# Antibody Fv variants against a SUI1 domain-containing protein

The target is a SUI1 domain-containing protein from seed plants (Spermatophyta). Its site is a face of β-strands carrying hydrophobic, polar and basic side chains, together with an acidic turn and a loop near the N-terminus.

Target sequence: MSELDDQIPTAFDPFADANADDSGAGSKEYVHIRVQQRNGRKSLTTVQGLKKEFSYNKILKDVKKEFCCNGTVVQDPELGQVIQLQGDQRKNVSTFLVQAGIVKKDHIKIHGF

Starting Fv: VH: QVQLQESGPGLVKPSETLSLTCTVSGFSVSRSAWHWVRQAPGKGLEWLGVITRRGTTYYNTPFTSRLTISVDTSKNQFSLKLSSVTAADTAVYYCARMTLYGEAHWGQGTLVTVSS VL: EIVLTQSPDFQSVTPKEKVTITCRASQSVAFNLHWYQQKPDQSPKLLIKHADQLDSGIPSRFSGSGSGTDFTLTINSLEAEDAATYYCQQSLQVLKTFGQGTKLEIK

Predicted structure:
Amino acid sequence: MSELDDQIPTAFDPFADANADDSGAGSKEYVHIRVQQRNGRKSLTTVQGLKKEFSYNKILKDVKKEFCCNGTVVQDPELGQVIQLQGDQRKNVSTFLVQAGIVKKDHIKIHGF
Amino acid sequence: QVQLQESGPGLVKPSETLSLTCTVSGFSVSRSAWHWVRQAPGKGLEWLGVITRRGTTYYNTPFTSRLTISVDTSKNQFSLKLSSVTAADTAVYYCARMTLYGEAHWGQGTLVTVSS
Amino acid sequence: EIVLTQSPDFQSVTPKEKVTITCRASQSVAFNLHWYQQKPDQSPKLLIKHADQLDSGIPSRFSGSGSGTDFTLTINSLEAEDAATYYCQQSLQVLKTFGQGTKLEIK
């Protein structure tokens, strides 16, 4: 589904990953890591679905320090709390979450564009 | 190509309920959150509320007792009802899609005048 | 509630001049600030998203900068068609808020 995208076919489709996740909300709780590709270094990485028992701000602080990136916690009406990082931080944040014992590797879904 | 278009009566009497519908084209109403924003003549933009894919609503504080946003999936529409209107509710009403990813799609707007 | 305060409220400008409009947030919104242009009798049009990213189809004379609480919209070499009202909007919270607007007129 790329009807919202008038760029070359490699451009971001923000709805493809959301549709894949709607049917998969069964017995497993997944952490979803997505990137919104913009021209070059202006990409945004989002992390959603961390358990509420974790401090999102503490995780964000550690990720920002470890990878020297900007970020914030956004309050989304659909997704709740979302960690938002500047740049393509998919690999960095997924590795961090697994090594910190916050999420098991097989409970992370990395979505790419 | 998400397209949104507001419809409804342009004149509403004081104390009655203002009711508007936004028709969504090129996209399923069940796959996004949908917003209402208004603008009184000569004034700035005022966010009213949002309805999520799961039907959860969030309303701006001044409107919590008077505002209802709902979805009709069979017609691919979402709606706004604002009860007990006064002249202060006269405005251009916009439906909109605003996403975490910075996408923005707005209807053309419809003027609703509250007058006897 | 996050209050956005724009400056100036009104500016009368000469074509080809550089124009700056500021937006100050009552608390940090990080880079979750967007700029809209609205011409009379038209819907708001997104110009800049996430503080400094130009939306598709927007002329390169528009640019945005800032983060946290202080943001700037810049029009390099103003054109007559840029006469409009400009709004900043934050998306950090579920409750969206807009600045009061800055009206640009051509001298």

All structures and binding outcomes here are computational estimates, and none has been measured. Numbering runs sequentially along each chain and follows no antibody scheme. Binder residues are marked VH or VL, and unmarked residues belong to the target. Each step is made on the working design, meaning the best variant so far, and is compared with it.

In the starting model, VH L100 and VL L92 rest on target V74, while VL F31 and VL N32 meet Q84. CDR-H2 covers the turn at P77 and E78, and CDR-L2 faces the basic pair R38 and K42.

## The CDR1 loops

Step 1 is VL N32Y/Q93N, and its predicted affinity shows a steep decline from the starting design. Before the edits, VL N32 in CDR-L1 hydrogen-bonds to target Q84, and VL Q93 in CDR-L3 only grazes Q75. The variant cannot be placed reliably on the target, so its contacts are unknown. A tyrosine ring may be too large for the asparagine's place, but this step cannot separate the two edits. Neither is kept.

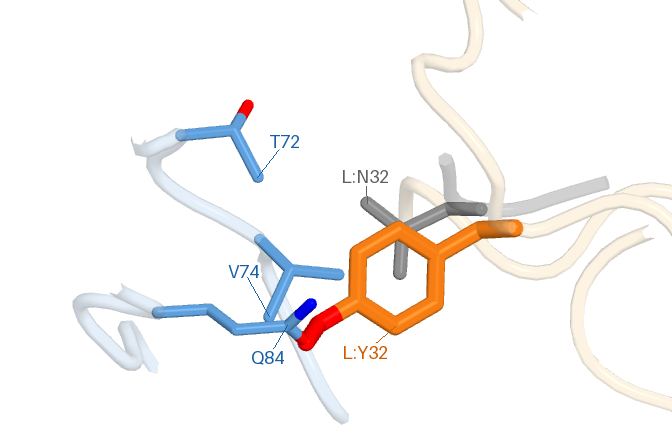
VL N32Y beside target T72, V74 and Q84, with the old side chain in gray, the new one in orange and target residues in blue. Throughout, dashed lines are the polar contacts of just the one model drawn; some don't hold up in repeat predictions, and the text doesn't count them.

Step 2 makes VH S32G in CDR-H1, and the modelled grip on the target tightens. The serine has no lasting contact and the glycine merely brushes E78, but their neighbours rearrange. VH A33 now lies against P77 and hydrogen-bonds to E78 through its backbone. VH R53 trades its salt bridge and backbone hydrogen bond with E78 for a main-chain bond to the backbone of P77, and VH T52 loses its contact with E78. Glycine allows backbone angles that other residues resist, which plausibly helps the loop settle against the turn. The edit joins the working design.

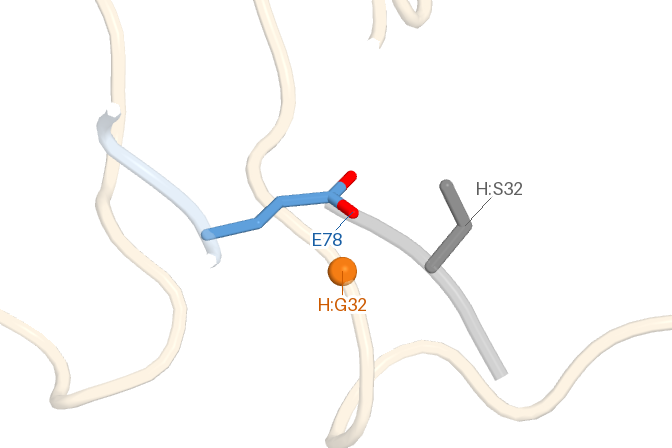
VH S32G beside target E78.

Step 3 is VL F31W/S91I, which by the model's reckoning binds about as well as the working design. VL F31 lies against L44, Q84 and Q86, and the larger tryptophan keeps these while reaching R38, N70 and L85. At VL 91 in CDR-L3, serine and isoleucine alike only skim V74. The pair covers more of the target for no evident benefit and is set aside.

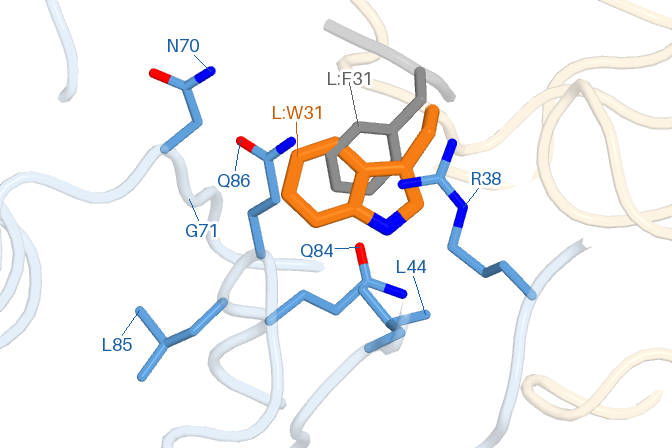
VL F31W among target R38, L44, N70, Q84, L85 and Q86.

## The strand face and its rim

Step 4, VH L100I in CDR-H3, brings no real departure from the working design in predicted affinity. The leucine sits on a hydrophobic patch formed by V74, L79 and V82. Isoleucine keeps both valines and exchanges L79 for D76 as the pose shifts. The patch appears to accept either branching pattern, and leucine stays.

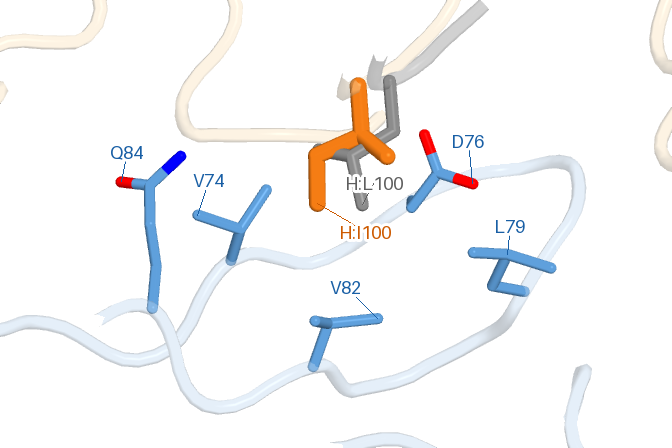
VH L100I with target V74, D76, L79, V82 and Q84.

Step 5 makes VH F27W in CDR-H1, and the computed grip neither tightens nor loosens. The phenylalanine rests against D13 in the target's N-terminal loop, whereas the tryptophan finds no stable partner. Across the interface, VL D52 loses its salt bridges to R38 and K42, and VL Q53 gives up a hydrogen bond to Q36 while gaining contact with Q37. The level result suggests that these rim contacts count for little. The edit is not carried forward.

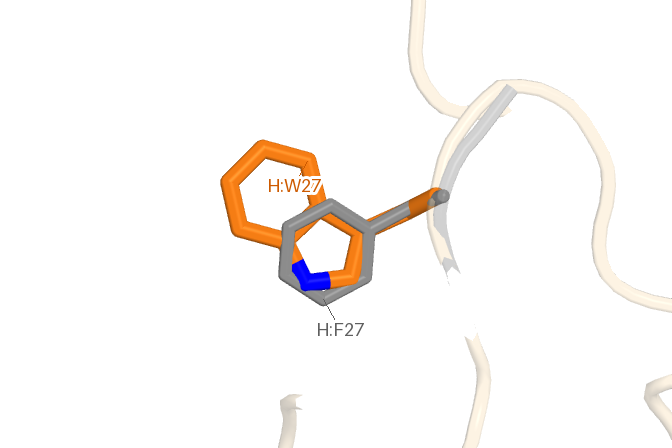
VH F27W, with the old binder laid onto the new pose and no target residue near enough to draw.

Step 6 is VL N32F/S91K, which the model rates a far weaker binder than the working design. Phenylalanine at VL 32 presses against T72, V74 and Q84 but cannot make the asparagine's hydrogen bond. Lysine at VL 91, like the serine, hardly reaches V74. Further off, VL V94 loses both its backbone bond to Q75 and its contact with P77, and VH R53 leaves F15. One reading is that a bulky ring at VL 32 pushes CDR-L3 out of place, though the lysine may share the blame. Both edits are dropped.

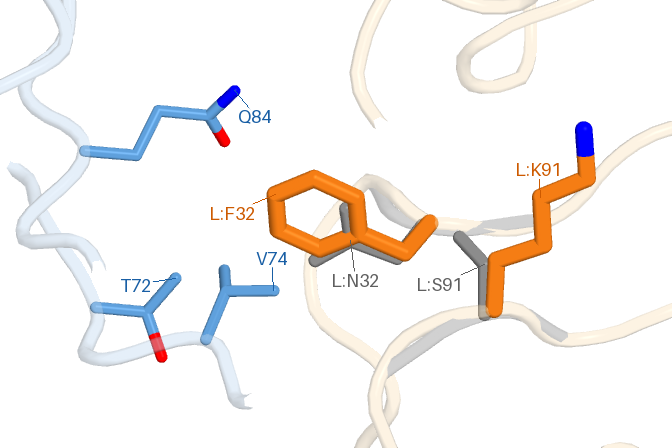
VL N32F/S91K near target T72, V74 and Q84, with the old binder laid onto the new pose.

Step 7, VL Q53M in CDR-L2, leaves predicted affinity about where it is. The glutamine hydrogen-bonds to Q36 and the backbone of Q37 and leans on R38. Methionine has no amide for those bonds and instead lies along R38, K42 and S43. The pose shifts, and VH R53 parts from F15. The new packing may offset the lost polar contacts, and the working design keeps its glutamine.

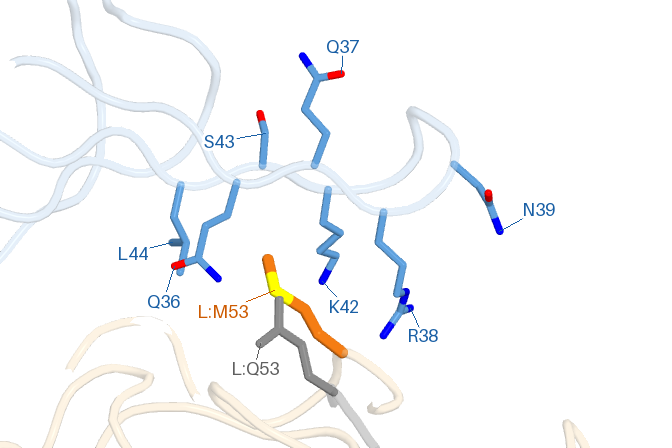
VL Q53M with target Q36, Q37, R38, K42 and S43.

Step 8 reverses a charge in the same loop with VL D52K, and the expected grip is essentially unchanged. The aspartate forms salt bridges with R38 and K42, while the lysine puts a positive charge next to K42. VL Q53 also loses its bond to the Q37 backbone, and VH Y101 gains contact with T46. Charge alone would suggest a penalty, so perhaps these long, flexible side chains can avoid one another in solvent. The aspartate remains.

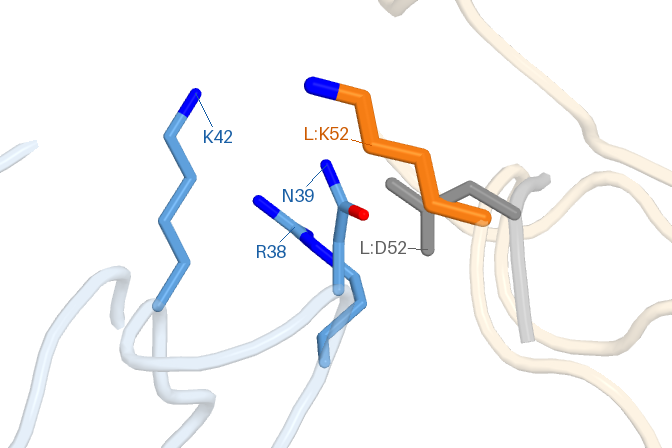
VL D52K beside target R38, N39 and K42.

Step 9 is VH L100V, modelled as about as good a binder as the working design. Like isoleucine, valine holds V74 and V82 and touches D76 in place of L79. VH Y101 picks up T46 and VL D52 settles against R38, while VH R53 loses F15 and VL Q53 loses its bond to the Q37 backbone. The patch seems to tolerate a shorter hydrophobic side chain too, but the edit is not adopted.

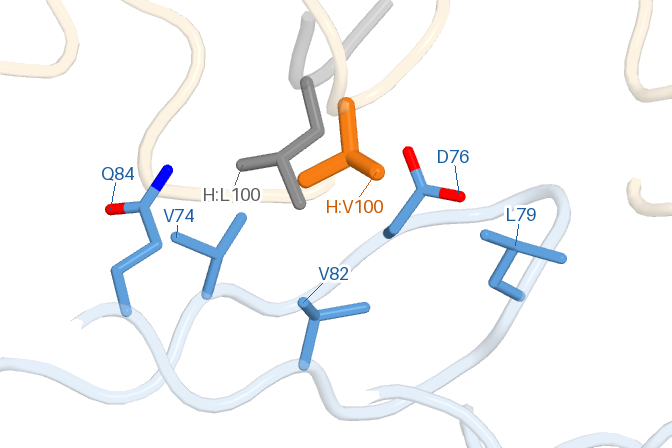
VH L100V with target V74, D76, L79, V82 and Q84.

## Around target P77 and E78

Step 10, VL K96Q in CDR-L3, shows no appreciable change in predicted affinity. The lysine makes only glancing contact with Q75 and P77, and the neutral glutamine has no persistent contact at all. The positive charge probably contributes little from this distance. The working design stays as it is.

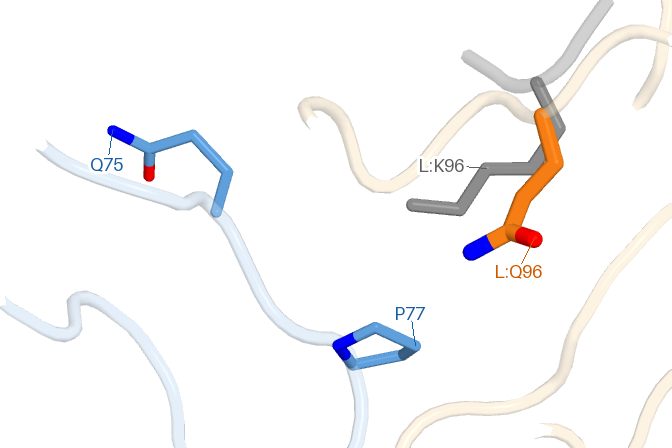
VL K96Q near target Q75 and P77.

Step 11 makes VH R53K in CDR-H2, and the modelled grip holds steady. The arginine lies against F15, pairs its backbone with that of P77 and hydrogen-bonds to the backbone of E78. Lysine retains only the bond to P77, and VL Q53 loses its bond to the Q37 backbone. The useful part of VH 53 may therefore be its main chain, which both residues supply. Arginine is retained.

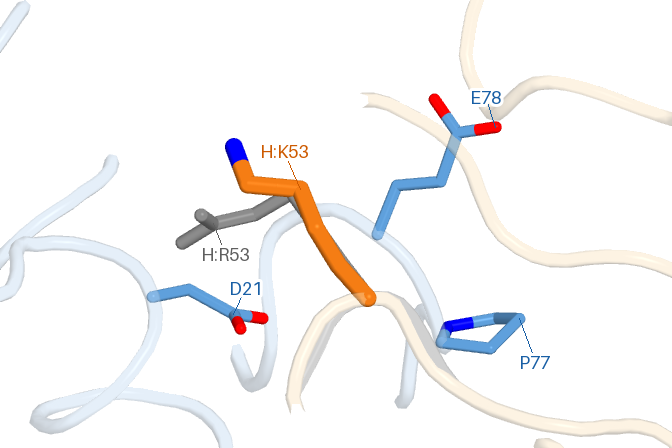
VH R53K with target D21, P77 and E78, the old binder laid onto the new pose.

Step 12 is VH M98W in CDR-H3, which the model puts on a par with the working design. The methionine has no regular contact with the target, and even the much larger tryptophan only just reaches E78. The position seems to have room for bulk without gaining from it here, and the edit is not taken up at this step.

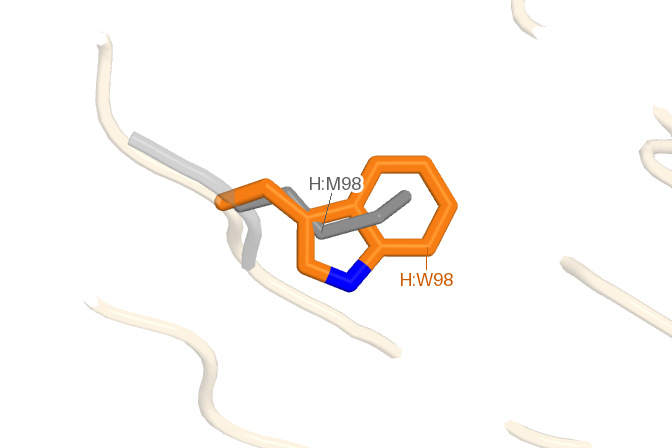
VH M98W, with the old binder laid onto the new pose and no target residue within drawing range.

## CDR-L1 and the VH loops

Step 13, VL F31L, improves on the working design in predicted affinity. The phenylalanine contacts L44, Q84 and Q86, whereas the leucine contacts R38 and Q86, and VH L100 adds D76 to its partners. A non-aromatic side chain may fit this part of the strands more comfortably, although the contacts alone do not explain the gain. Set beside the tryptophan of step 3, it shows that touching more target residues need not raise a design's rank. The edit is carried forward alongside VH S32G.

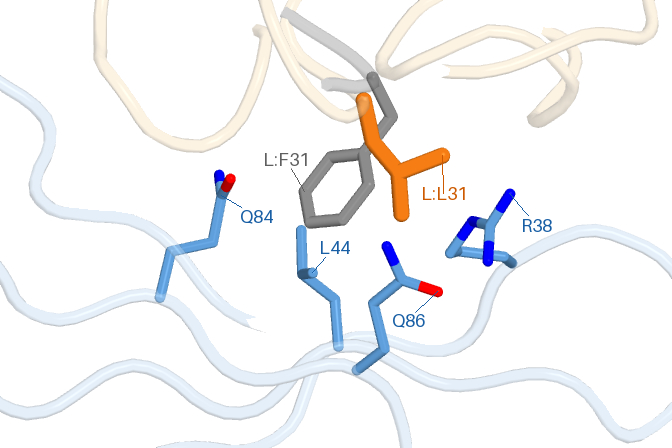
VL F31L among target R38, L44, Q84 and Q86.

Step 14 makes VH S28P in CDR-H1, and the computed grip is neither firmer nor looser. Neither residue engages the target, though VH E103 gains a hydrogen bond to the backbone of F12. The loop apparently accommodates proline's rigid backbone at little cost or benefit. Serine stays.

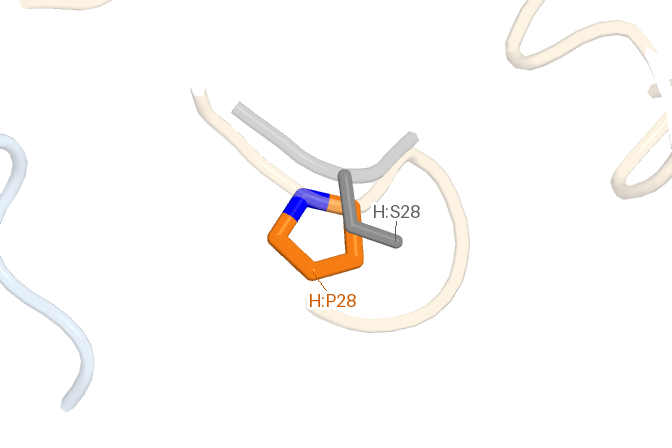
VH S28P, with no target residue close enough to be shown.

Step 15 is VL N32R, by the model's reckoning a much weaker binder than the working design. The arginine still hydrogen-bonds to Q84 and also lies against V74, while VL L92 gains T72. This time the loss belongs to VL 32 alone, and keeping a bond to Q84 does not prevent it. Tyrosine, phenylalanine and arginine are all much larger than asparagine, so limited space is the likeliest common cause, perhaps worsened here by a charge beside hydrophobic V74. The asparagine is kept.

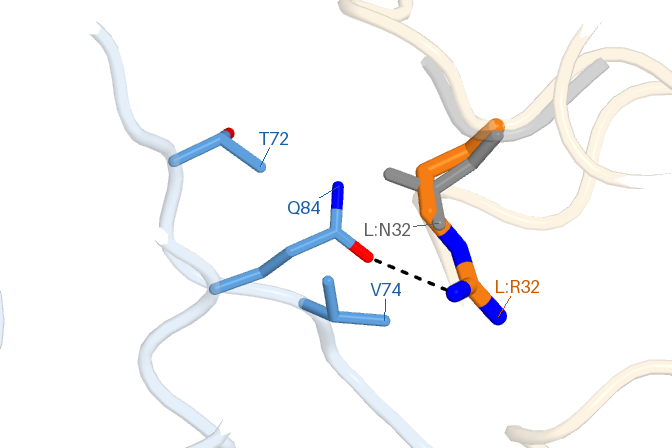
VL N32R beside target T72, V74 and Q84.

Step 16 repeats VH R53K, now with VL F31L in place, and predicted affinity stays level with the working design. Lysine again gives up the contact with F15 and preserves the backbone bond to P77. This supports the inference that the main chain matters more than the choice between these two basic side chains. The edit is left out.

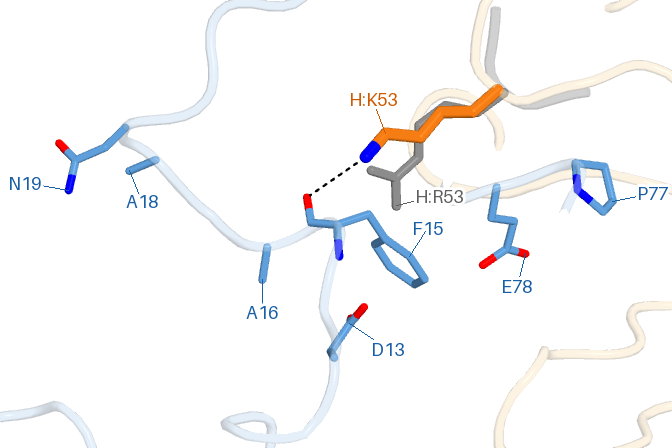
VH R53K with target D13, F15, P77 and E78 among the surrounding residues.

Step 17 makes VH L100Y, and the expected grip scarcely moves. The leucine touches V74, D76, L79 and V82. Tyrosine keeps V74 and L79, reaches T46 and hydrogen-bonds to Q84, while VL L31 gains L44. Leucine, isoleucine, valine and tyrosine all cover V74 and rank alike, which suggests that the position needs nonpolar surface more than a particular shape. Leucine remains in the working design.

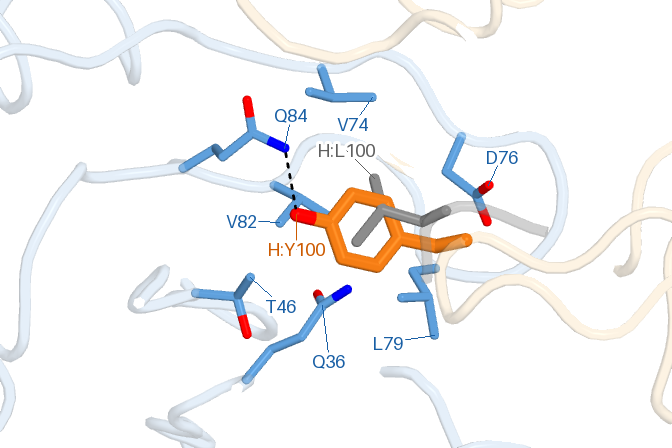
VH L100Y with target T46, V74, D76, L79, V82 and Q84.

Step 18 is VH R54D/M98W, which the model rates a stronger binder than the working design. Neither arginine nor aspartate at VH 54 in CDR-H2 has a steady target contact. VH W98 lightly touches E78 where the methionine has no partner, and VH L100 loses D76. These contacts do not account for the improvement. VH M98W alone makes no clear difference in step 12, which points to VH R54D or to the combination, but that comparison predates VL F31L and the aspartate is never tested alone. Both edits are kept.

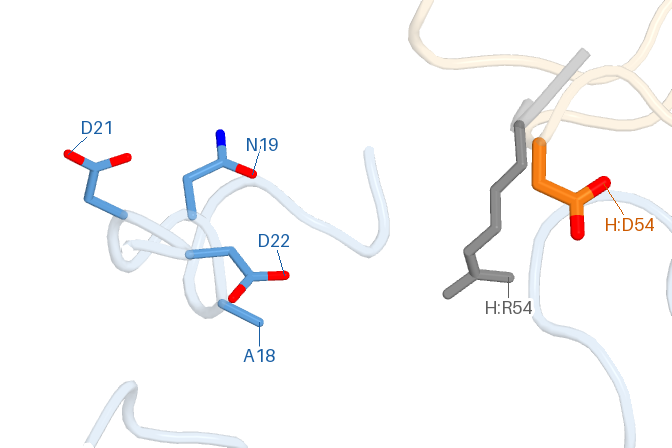
VH R54D near target A18, N19, D21 and D22.

## The interface as a whole

The best design of the series carries VH S32G/R54D/M98W and VL F31L. It is predicted to bind far better than the starting Fv, and its interface is modelled with confidence.

Final Fv: VH: QVQLQESGPGLVKPSETLSLTCTVSGFSVSRGAWHWVRQAPGKGLEWLGVITRDGTTYYNTPFTSRLTISVDTSKNQFSLKLSSVTAADTAVYYCARWTLYGEAHWGQGTLVTVSS VL: EIVLTQSPDFQSVTPKEKVTITCRASQSVALNLHWYQQKPDQSPKLLIKHADQLDSGIPSRFSGSGSGTDFTLTINSLEAEDAATYYCQQSLQVLKTFGQGTKLEIK

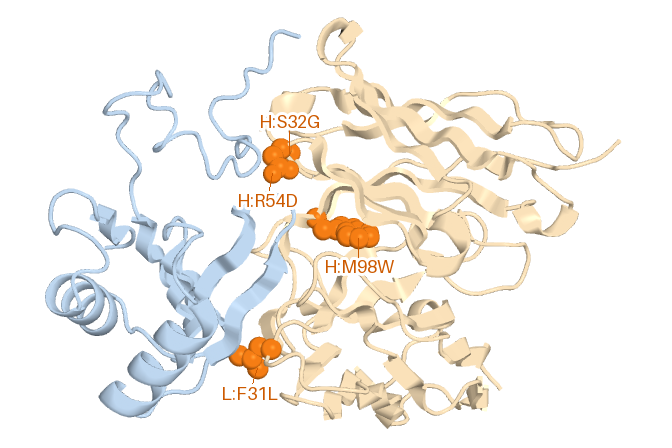
The whole final complex, with the target in pale blue, the binder in pale orange and the side chains that differ from the start as orange spheres.

On the strand face, the predictions favor a small polar side chain flanked by hydrophobic ones. VL N32, bonded to target Q84, is the clearest preference. Next to it, leucine is the favored residue at VL 31, touching R38, L44 and Q86 in the final model. VH 100 covers the V74 patch and accepts aliphatic side chains or tyrosine. VH Y101 spans F12, R34, Q36 and T46, and VL L92 and VL V94 pair their backbones with Q75, though no step tests these three binder residues.

At the P77 and E78 turn, the models favor backbone hydrogen bonds from VH A33 and VH R53, with glycine at VH 32. VH R97 adds a salt bridge to E78, and VH R31 forms one with D13 in the N-terminal loop. Aspartate at VH 54 and tryptophan at VH 98 are favored as a pair, for reasons the contacts leave open.

The rim is more permissive, with the substitutions at VH 27, VH 28, VL 52, VL 53 and VL 96 hardly changing predicted binding. The main thing to avoid, on these predictions, is a large aromatic or long basic side chain at VL 32, even one that adds contacts or keeps the hydrogen bond to Q84.